# Redesigning a nanobody against a HigA antidote protein

A glutamate on one of the target's helices meets both CDR1 and CDR2 of the starting nanobody, with more acidic residues beside it and hydrophobic ones nearby. The target is a HigA family addiction module antidote protein from Chloroflexota bacterium. All structures and outcomes here come from computation, not experiment.

Target: MATKQQIETDALIPPGEHLREELEARGLTQKELARRMGRPPQVVSEICRGKREITADIALDLERALETPAYIWMNLESQYQLRLARQRRQLSATG

Starting nanobody: QVQLQESGGGLVQAGGSLRLSCAASGNKYGILILGWYRQAPGKEREFVAAITRRGKTYYADSVKGRFTISRDNAKNTVYLQMNSLKPEDTAVYYCASIVSGYWGQGTQVTVSS

The predicted pose of the binder on its target:
Amino acid sequence: MATKQQIETDALIPPGEHLREELEARGLTQKELARRMGRPPQVVSEICRGKREITADIALDLERALETPAYIWMNLESQYQLRLARQRRQLSATG
Amino acid sequence: QVQLQESGGGLVQAGGSLRLSCAASGNKYGILILGWYRQAPGKEREFVAAITRRGKTYYADSVKGRFTISRDNAKNTVYLQMNSLKPEDTAVYYCASIVSGYWGQGTQVTVSS
């Protein structure tokens, strides 16, 4: 039996990767998701390609469109940015 | 809810290989990204590898080139092929659903010198 716990991931998995997985599993195109969010399709494509951060407003639009809670998207984004910053600091530290 | 069950752990000599399996079930949106973490006695749990349902893989630097993660979506099963094992790889290995935050019970891997 699995134990439920908020996971702190060390992986450099961008939140857009999870969004692409959600779209495929739901059979939704990026254009249809953007329509549901009330956003231009470029916003969704940039998130999926890791070129746009998920803001709180975007997270709320995602919650409405996909029913995945907004805080999940915010947690994914913040954990990713924190992990990326830690990785940069490790590469800058000699020794 | 998500259920995760690991198997395939055991005792192996350094330089050997082992293949772990994890059967996942439950909420299909909760098992889109699956992965492995490990924890040695007295140490913090650390990321090992992850794979998405579409097959994209991620690895910790310490295992790149030695471990391979793969997935059979028809069976909702993820595998970790561990080659060139070192005593430092000794740990309990946990299957995890990365986004939904579920963990398996763990399987022991012991690498003897």

Numbering is sequential along each chain, and that glutamate is the target's E21. Every substitution is made in the nanobody, and each mutant is compared with the baseline, the best design so far.

## Mutant 1: T52K

T52 in CDR2 touches the target's E17 and hydrogen-bonds to E21. Should we worry about T52K?

Yes, binding is predicted to worsen, so T52 stays. Lysine forms a salt bridge with the target's E21 and a hydrogen bond to H18, but the nanobody shifts and its Y29 leaves the target's A25 and R26. The long side chain probably needs more room than this spot offers.

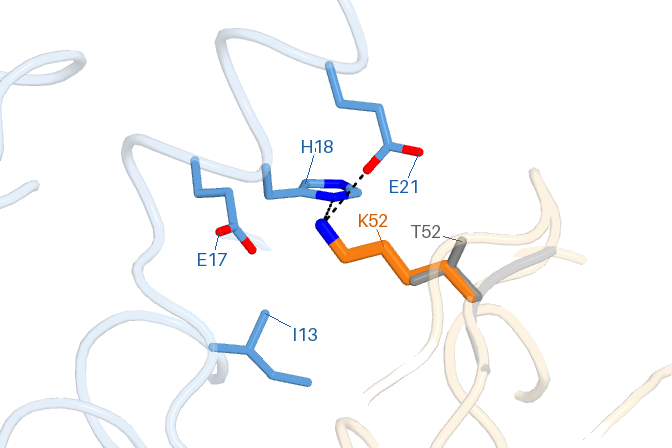
T52K near the target's E17, H18 and E21, with the old binder laid onto the new pose, the old side chain gray, the new one orange and target residues blue. Throughout, dashed lines are the polar contacts of just the one model drawn; only those that persist from model to model count as bonds in the text.

## Mutant 2: K56R

K56 in CDR2 forms a salt bridge with the target's E17. Does binding survive K56R intact?

Yes, predicted binding is about the same, and the baseline keeps K56. Arginine makes the same bridge, suggesting that either positive side chain serves.

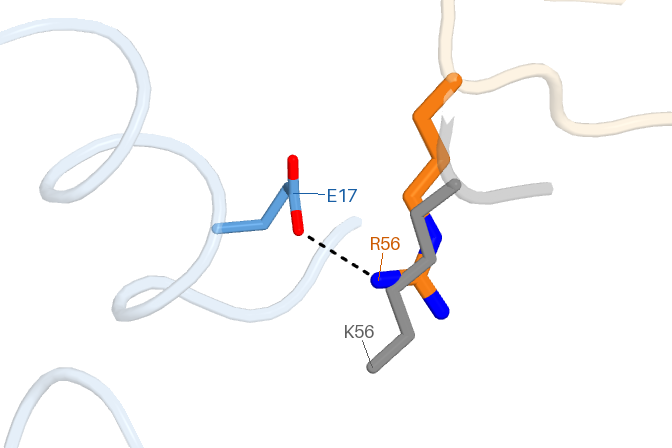
K56R beside the target's E17.

## Mutant 3: L32I

L32 in CDR1 rests against the target's E21 and E22. How does L32I affect recognition?

Modelled recognition suffers, and leucine stays. Isoleucine keeps those contacts and adds the target's H18, while the nanobody's T52 loses E17. Branching nearer the backbone may fit this helix less well.

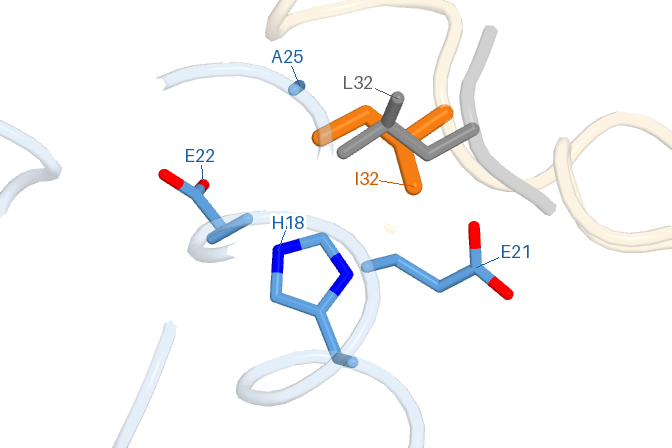
L32I with the target's H18, E21, E22 and A25.

## Mutant 4: G30Y, T52S and V99F

G30 in CDR1 has no lasting target contact, T52 meets the target's E17 and E21, and V99 in CDR3 touches its H18 and L76. What would you anticipate from G30Y, T52S and V99F together?

The prediction is an improvement, and all three enter the baseline. Y30 reaches the target's I72, S52 keeps the hydrogen bond to E21, and F99 adds I13 to valine's contacts. The aromatic rings plausibly cover more hydrophobic surface, though no single substitution can take the credit.

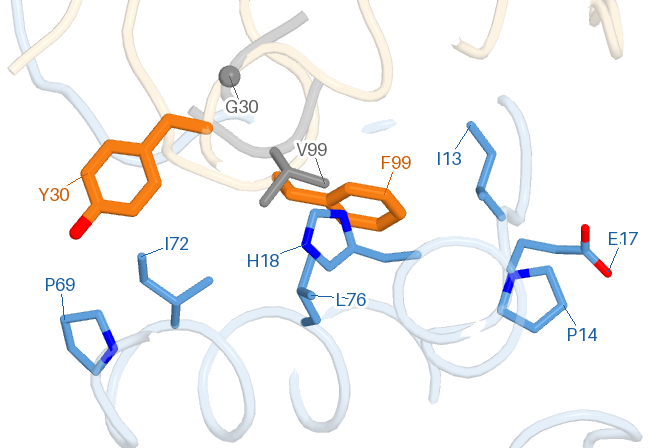
V99F and G30Y near the target's I13, H18, I72 and L76.

## Mutant 5: L32K

The nanobody's L32 lies along the target's acidic E21 and E22. Is there reason to fear L32K?

Yes, predicted binding is far worse, and the mutant is dropped. Lysine touches both glutamates and A25, even forming a salt bridge with E22. Leucine's fit apparently matters more than pairing charges.

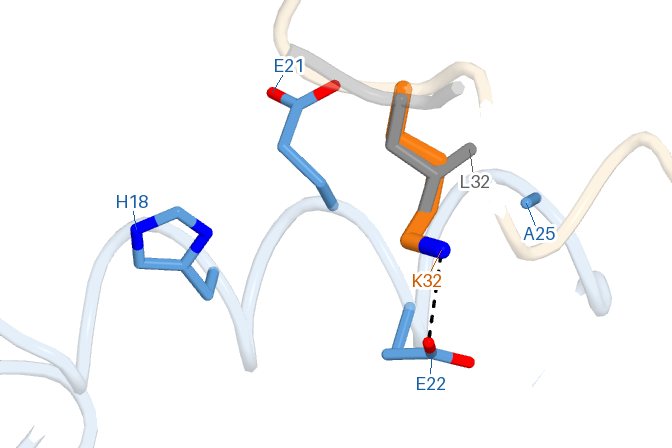
L32K with the target's H18, E21, E22 and A25.

## Mutant 6: Y29A, I33L and F99R

In CDR1, Y29 touches the target's A25 and R26, and I33 its I13, H18 and E21. F99 meets the target's I13, H18 and L76. Does binding withstand Y29A, I33L and F99R?

No, it weakens greatly in the model, so the baseline stands. The nanobody shifts, its A29 reaches only A25, and its L33 trades H18 for E17. R99 abandons the ring's partners for a salt bridge with the target's E22. Lost hydrophobic packing is a likely cause, but the three effects cannot be separated.

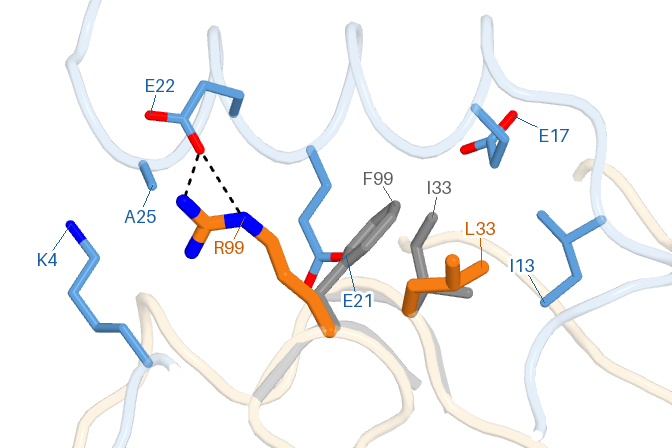
F99R and I33L near the target's I13, E17, E21 and E22, with the old binder laid onto the new pose.

## Mutant 7: Y30Q, S52Y and G101I

Y30 touches the target's I72, S52 hydrogen-bonds to its E21, and G101 in CDR3 makes a backbone hydrogen bond with its Q5. What do Y30Q, S52Y and G101I do to recognition?

It is predicted to suffer, and none is kept. Q30 loses I72, I101 only grazes the target's N-terminal stretch, and Y52 hydrogen-bonds to H18 instead of E21. The pose moves, perhaps because of the bulk at 52, though the other substitutions may contribute.

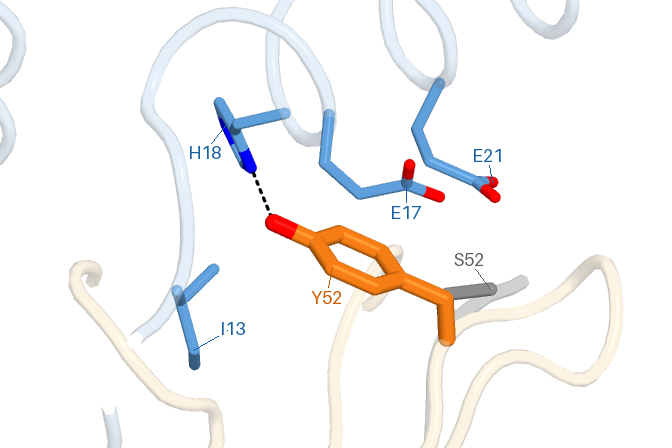
S52Y among the target's I13, E17, H18 and E21.

## Mutant 8: Y102L

Y102 in CDR3 leans on the target's A2 and K4. If you tried Y102L, what would you expect?

Computed binding improves, and L102 joins the baseline. Leucine has no consistent target contact in this model, and the nanobody's G101 and W103 lose backbone hydrogen bonds to the target's Q5 and T3. The contacts do not explain the gain.

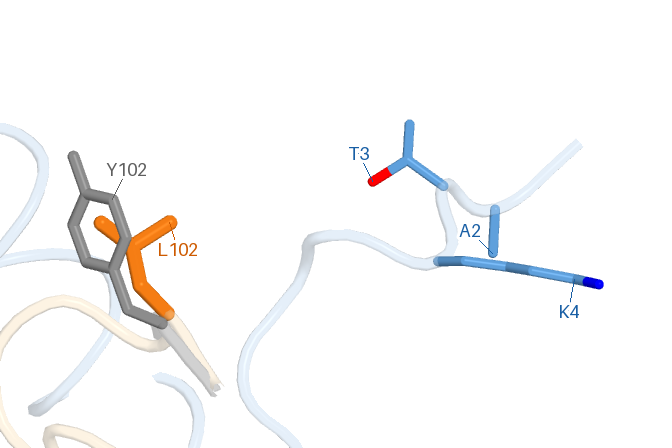
Y102L near the target's A2, T3 and K4.

## Mutant 9: Y29A, Y30I and G101S

Y29 now touches the target's E22, A25 and R26, Y30 meets I72, and G101 brushes Q5 and I7. Might Y29A, Y30I and G101S wreck binding?

Yes, the prediction is far worse, and the baseline is unchanged. The model cannot place this mutant reliably, so there are no new contacts to read. Removing both CDR1 rings may take away too much support, although G101S could share the blame.

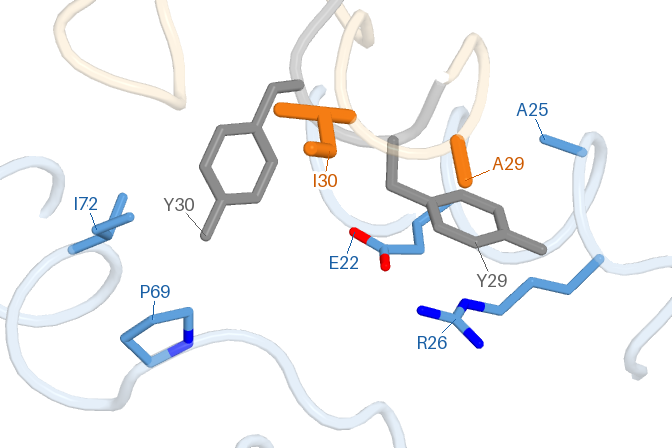
Y29A and Y30I near the target's A25, R26 and I72, with the mutant laid onto the baseline's pose.

## Mutant 10: I33F, S52D and Y58N

I33 touches the target's H18 and E21, S52 hydrogen-bonds to E21, and Y58 in CDR2 covers I13. Does binding come through I33F, S52D and Y58N?

No, it is predicted to weaken sharply, and all three are discarded. No trustworthy pose emerges. Aspartate could repel the target's E21, phenylalanine could crowd the helix, and asparagine could leave I13 uncovered, but these remain guesses.

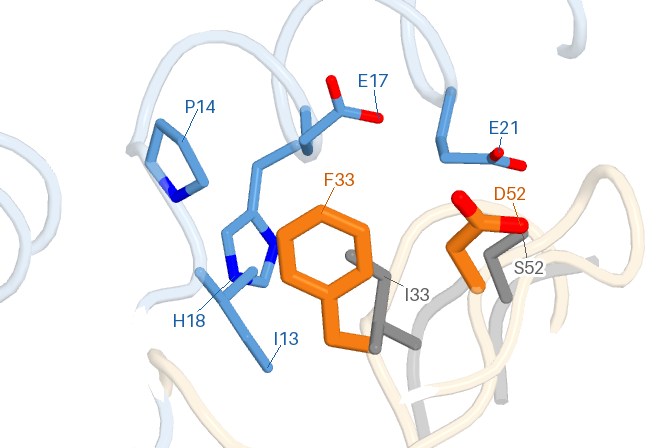
I33F and S52D near the target's I13, E17, H18 and E21, with the mutant laid onto the baseline's pose.

## Mutant 11: F99W

In the current baseline, F99 sits among the target's H18, T68, I72, W73 and L76. How does F99W change recognition?

Predicted recognition declines, so F99 remains. Tryptophan touches the same residues, which suggests that its larger ring adds bulk to an already filled pocket.

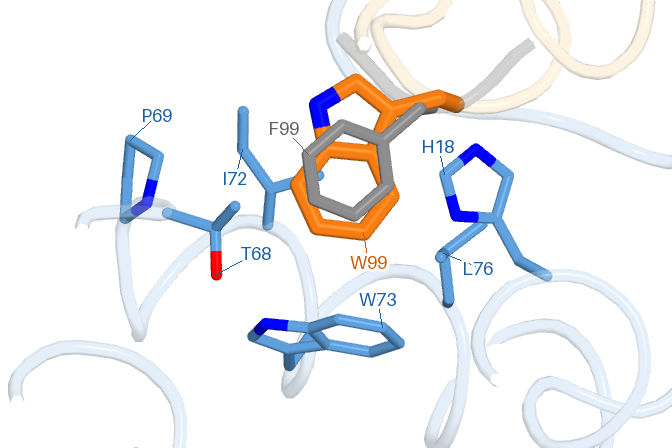
F99W among the target's H18, T68, I72, W73 and L76.

## Mutant 12: F99Y

F99 occupies that same largely hydrophobic pocket on the target. What outcome would you anticipate for F99Y?

A large decline is predicted, and phenylalanine is retained. Tyrosine keeps the packing partners and adds hydrogen bonds to the target's E22 and T68. These may not repay the cost of squeezing in a hydroxyl and stripping it of water.

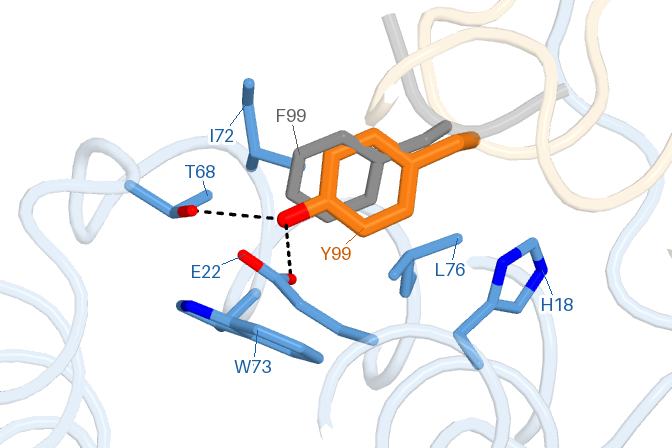
F99Y with the target's H18, E22, T68, I72, W73 and L76.

## Mutant 13: F99P

The ring of F99 spans the target's pocket from H18 to I72, W73 and L76. Should F99P concern us?

Yes, modelled binding is much worse, and the baseline holds. Proline reaches only the target's H18, probably leaving the pocket empty, and it may also distort CDR3.

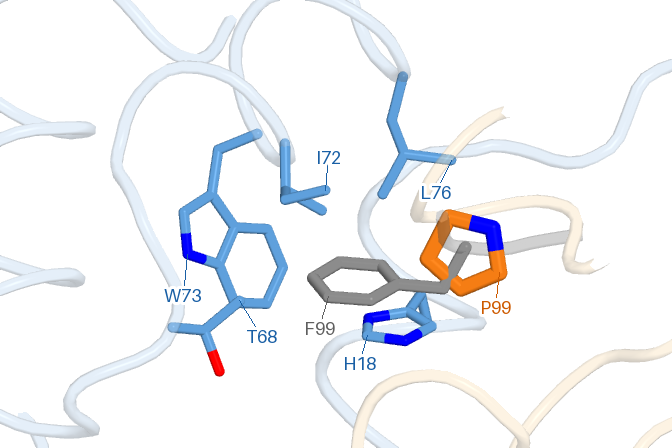
F99P near the target's H18, T68, I72, W73 and L76.

## Mutant 14: I98M

I98 in CDR3 touches the target's H18. Does binding survive I98M?

Yes, and it is predicted to improve, so M98 enters the baseline. Methionine contacts the target's I13 instead. Its flexible chain may settle more easily against that hydrophobic loop residue.

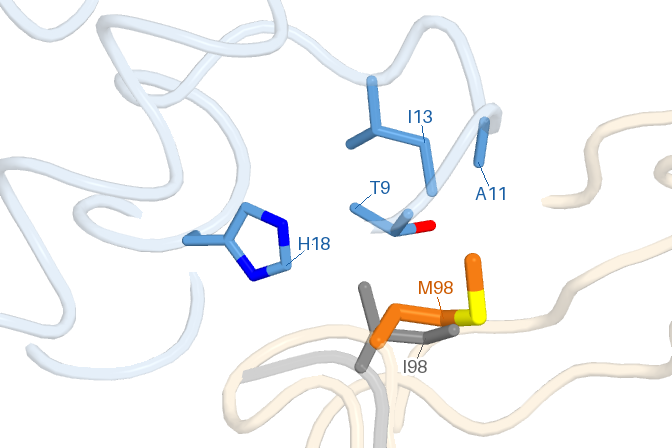
I98M near the target's T9, A11, I13 and H18.

## Mutant 15: L32Y

L32 now lies against the target's E21, E22 and A25. What effect does L32Y have on recognition?

Recognition suffers badly in the prediction, and L32 is kept. Tyrosine has the same partners, but the nanobody's Y29 loses the target's A25. As with isoleucine and lysine, the replacement seems to match this surface less well than leucine.

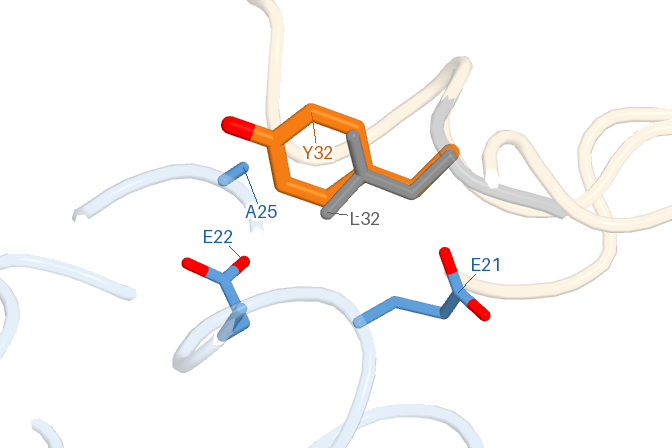
L32Y against the target's E21, E22 and A25.

## Mutant 16: L32R, F99V and L102T

L32 meets the target's E21, E22 and A25, F99 fills the pocket, and L102 now touches the target's Q5. What would you expect from L32R, F99V and L102T?

The model gives a steep decline, and none is carried forward. R32 forms a salt bridge with the target's E22, V99 reaches only H18 and L76, and T102 makes no lasting contact. The pose shifts, drawing the nanobody's Y29 away from A25 and R26. Poorer packing at 32 and 99 would fit the earlier mutants, though neither is isolated here.

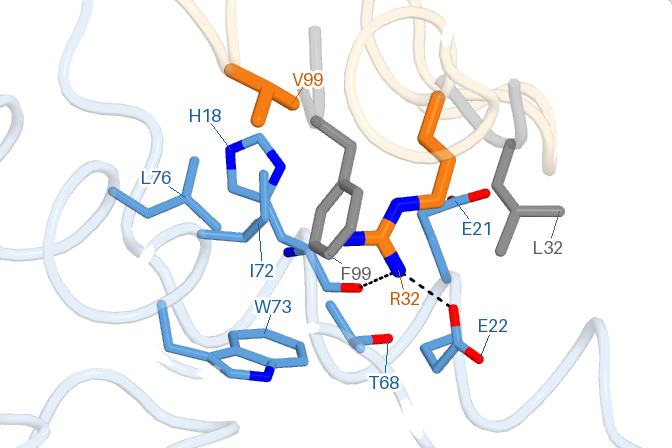
F99V and L32R near the target's H18, E21, E22, I72 and L76.

## The resulting design

The best design is mutant 14, which carries G30Y, T52S, I98M, V99F and Y102L. It is predicted to bind far better than the starting nanobody, with a confidently modelled interface.

Final nanobody: QVQLQESGGGLVQAGGSLRLSCAASGNKYYILILGWYRQAPGKEREFVAAISRRGKTYYADSVKGRFTISRDNAKNTVYLQMNSLKPEDTAVYYCASMFSGLWGQGTQVTVSS

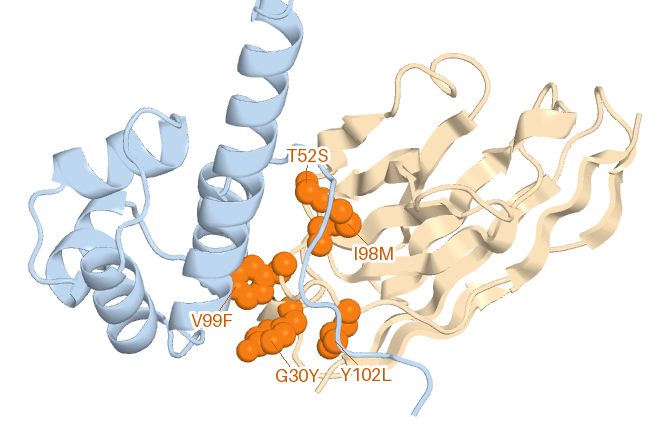
The final complex, with the target pale blue, the binder pale orange and side chains that differ from the start as orange spheres.

## What this target wants from a binder

The predictions favor phenylalanine at nanobody position 99, in the pocket formed by the target's H18, T68, I72, W73 and L76. They also favor leucine at 32, against the target's E21, E22 and A25. Every replacement tried for F99 or L32 fares worse.

Around the target's E21, the favored design has a small hydroxyl side chain at 52, backbone hydrogen bonds from R53 and R54, and a salt bridge from R54. Either lysine or arginine at 56 pairs with the target's E17.

Hydrophobic contacts complete the interface. The nanobody's Y29 covers the target's A25 and R26, Y30 meets I72, and I33, Y58 and M98 gather around I13. Of these, only M98 is tested alone. Leucine is preferred to tyrosine at 102, for unclear reasons.

The predictions argue against long or bulky side chains at 52, positive charge at 32, and larger, more polar or much smaller residues at 99. Although this site is acidic, an added salt bridge or hydrogen bond does not appear to make up for a poorer fit.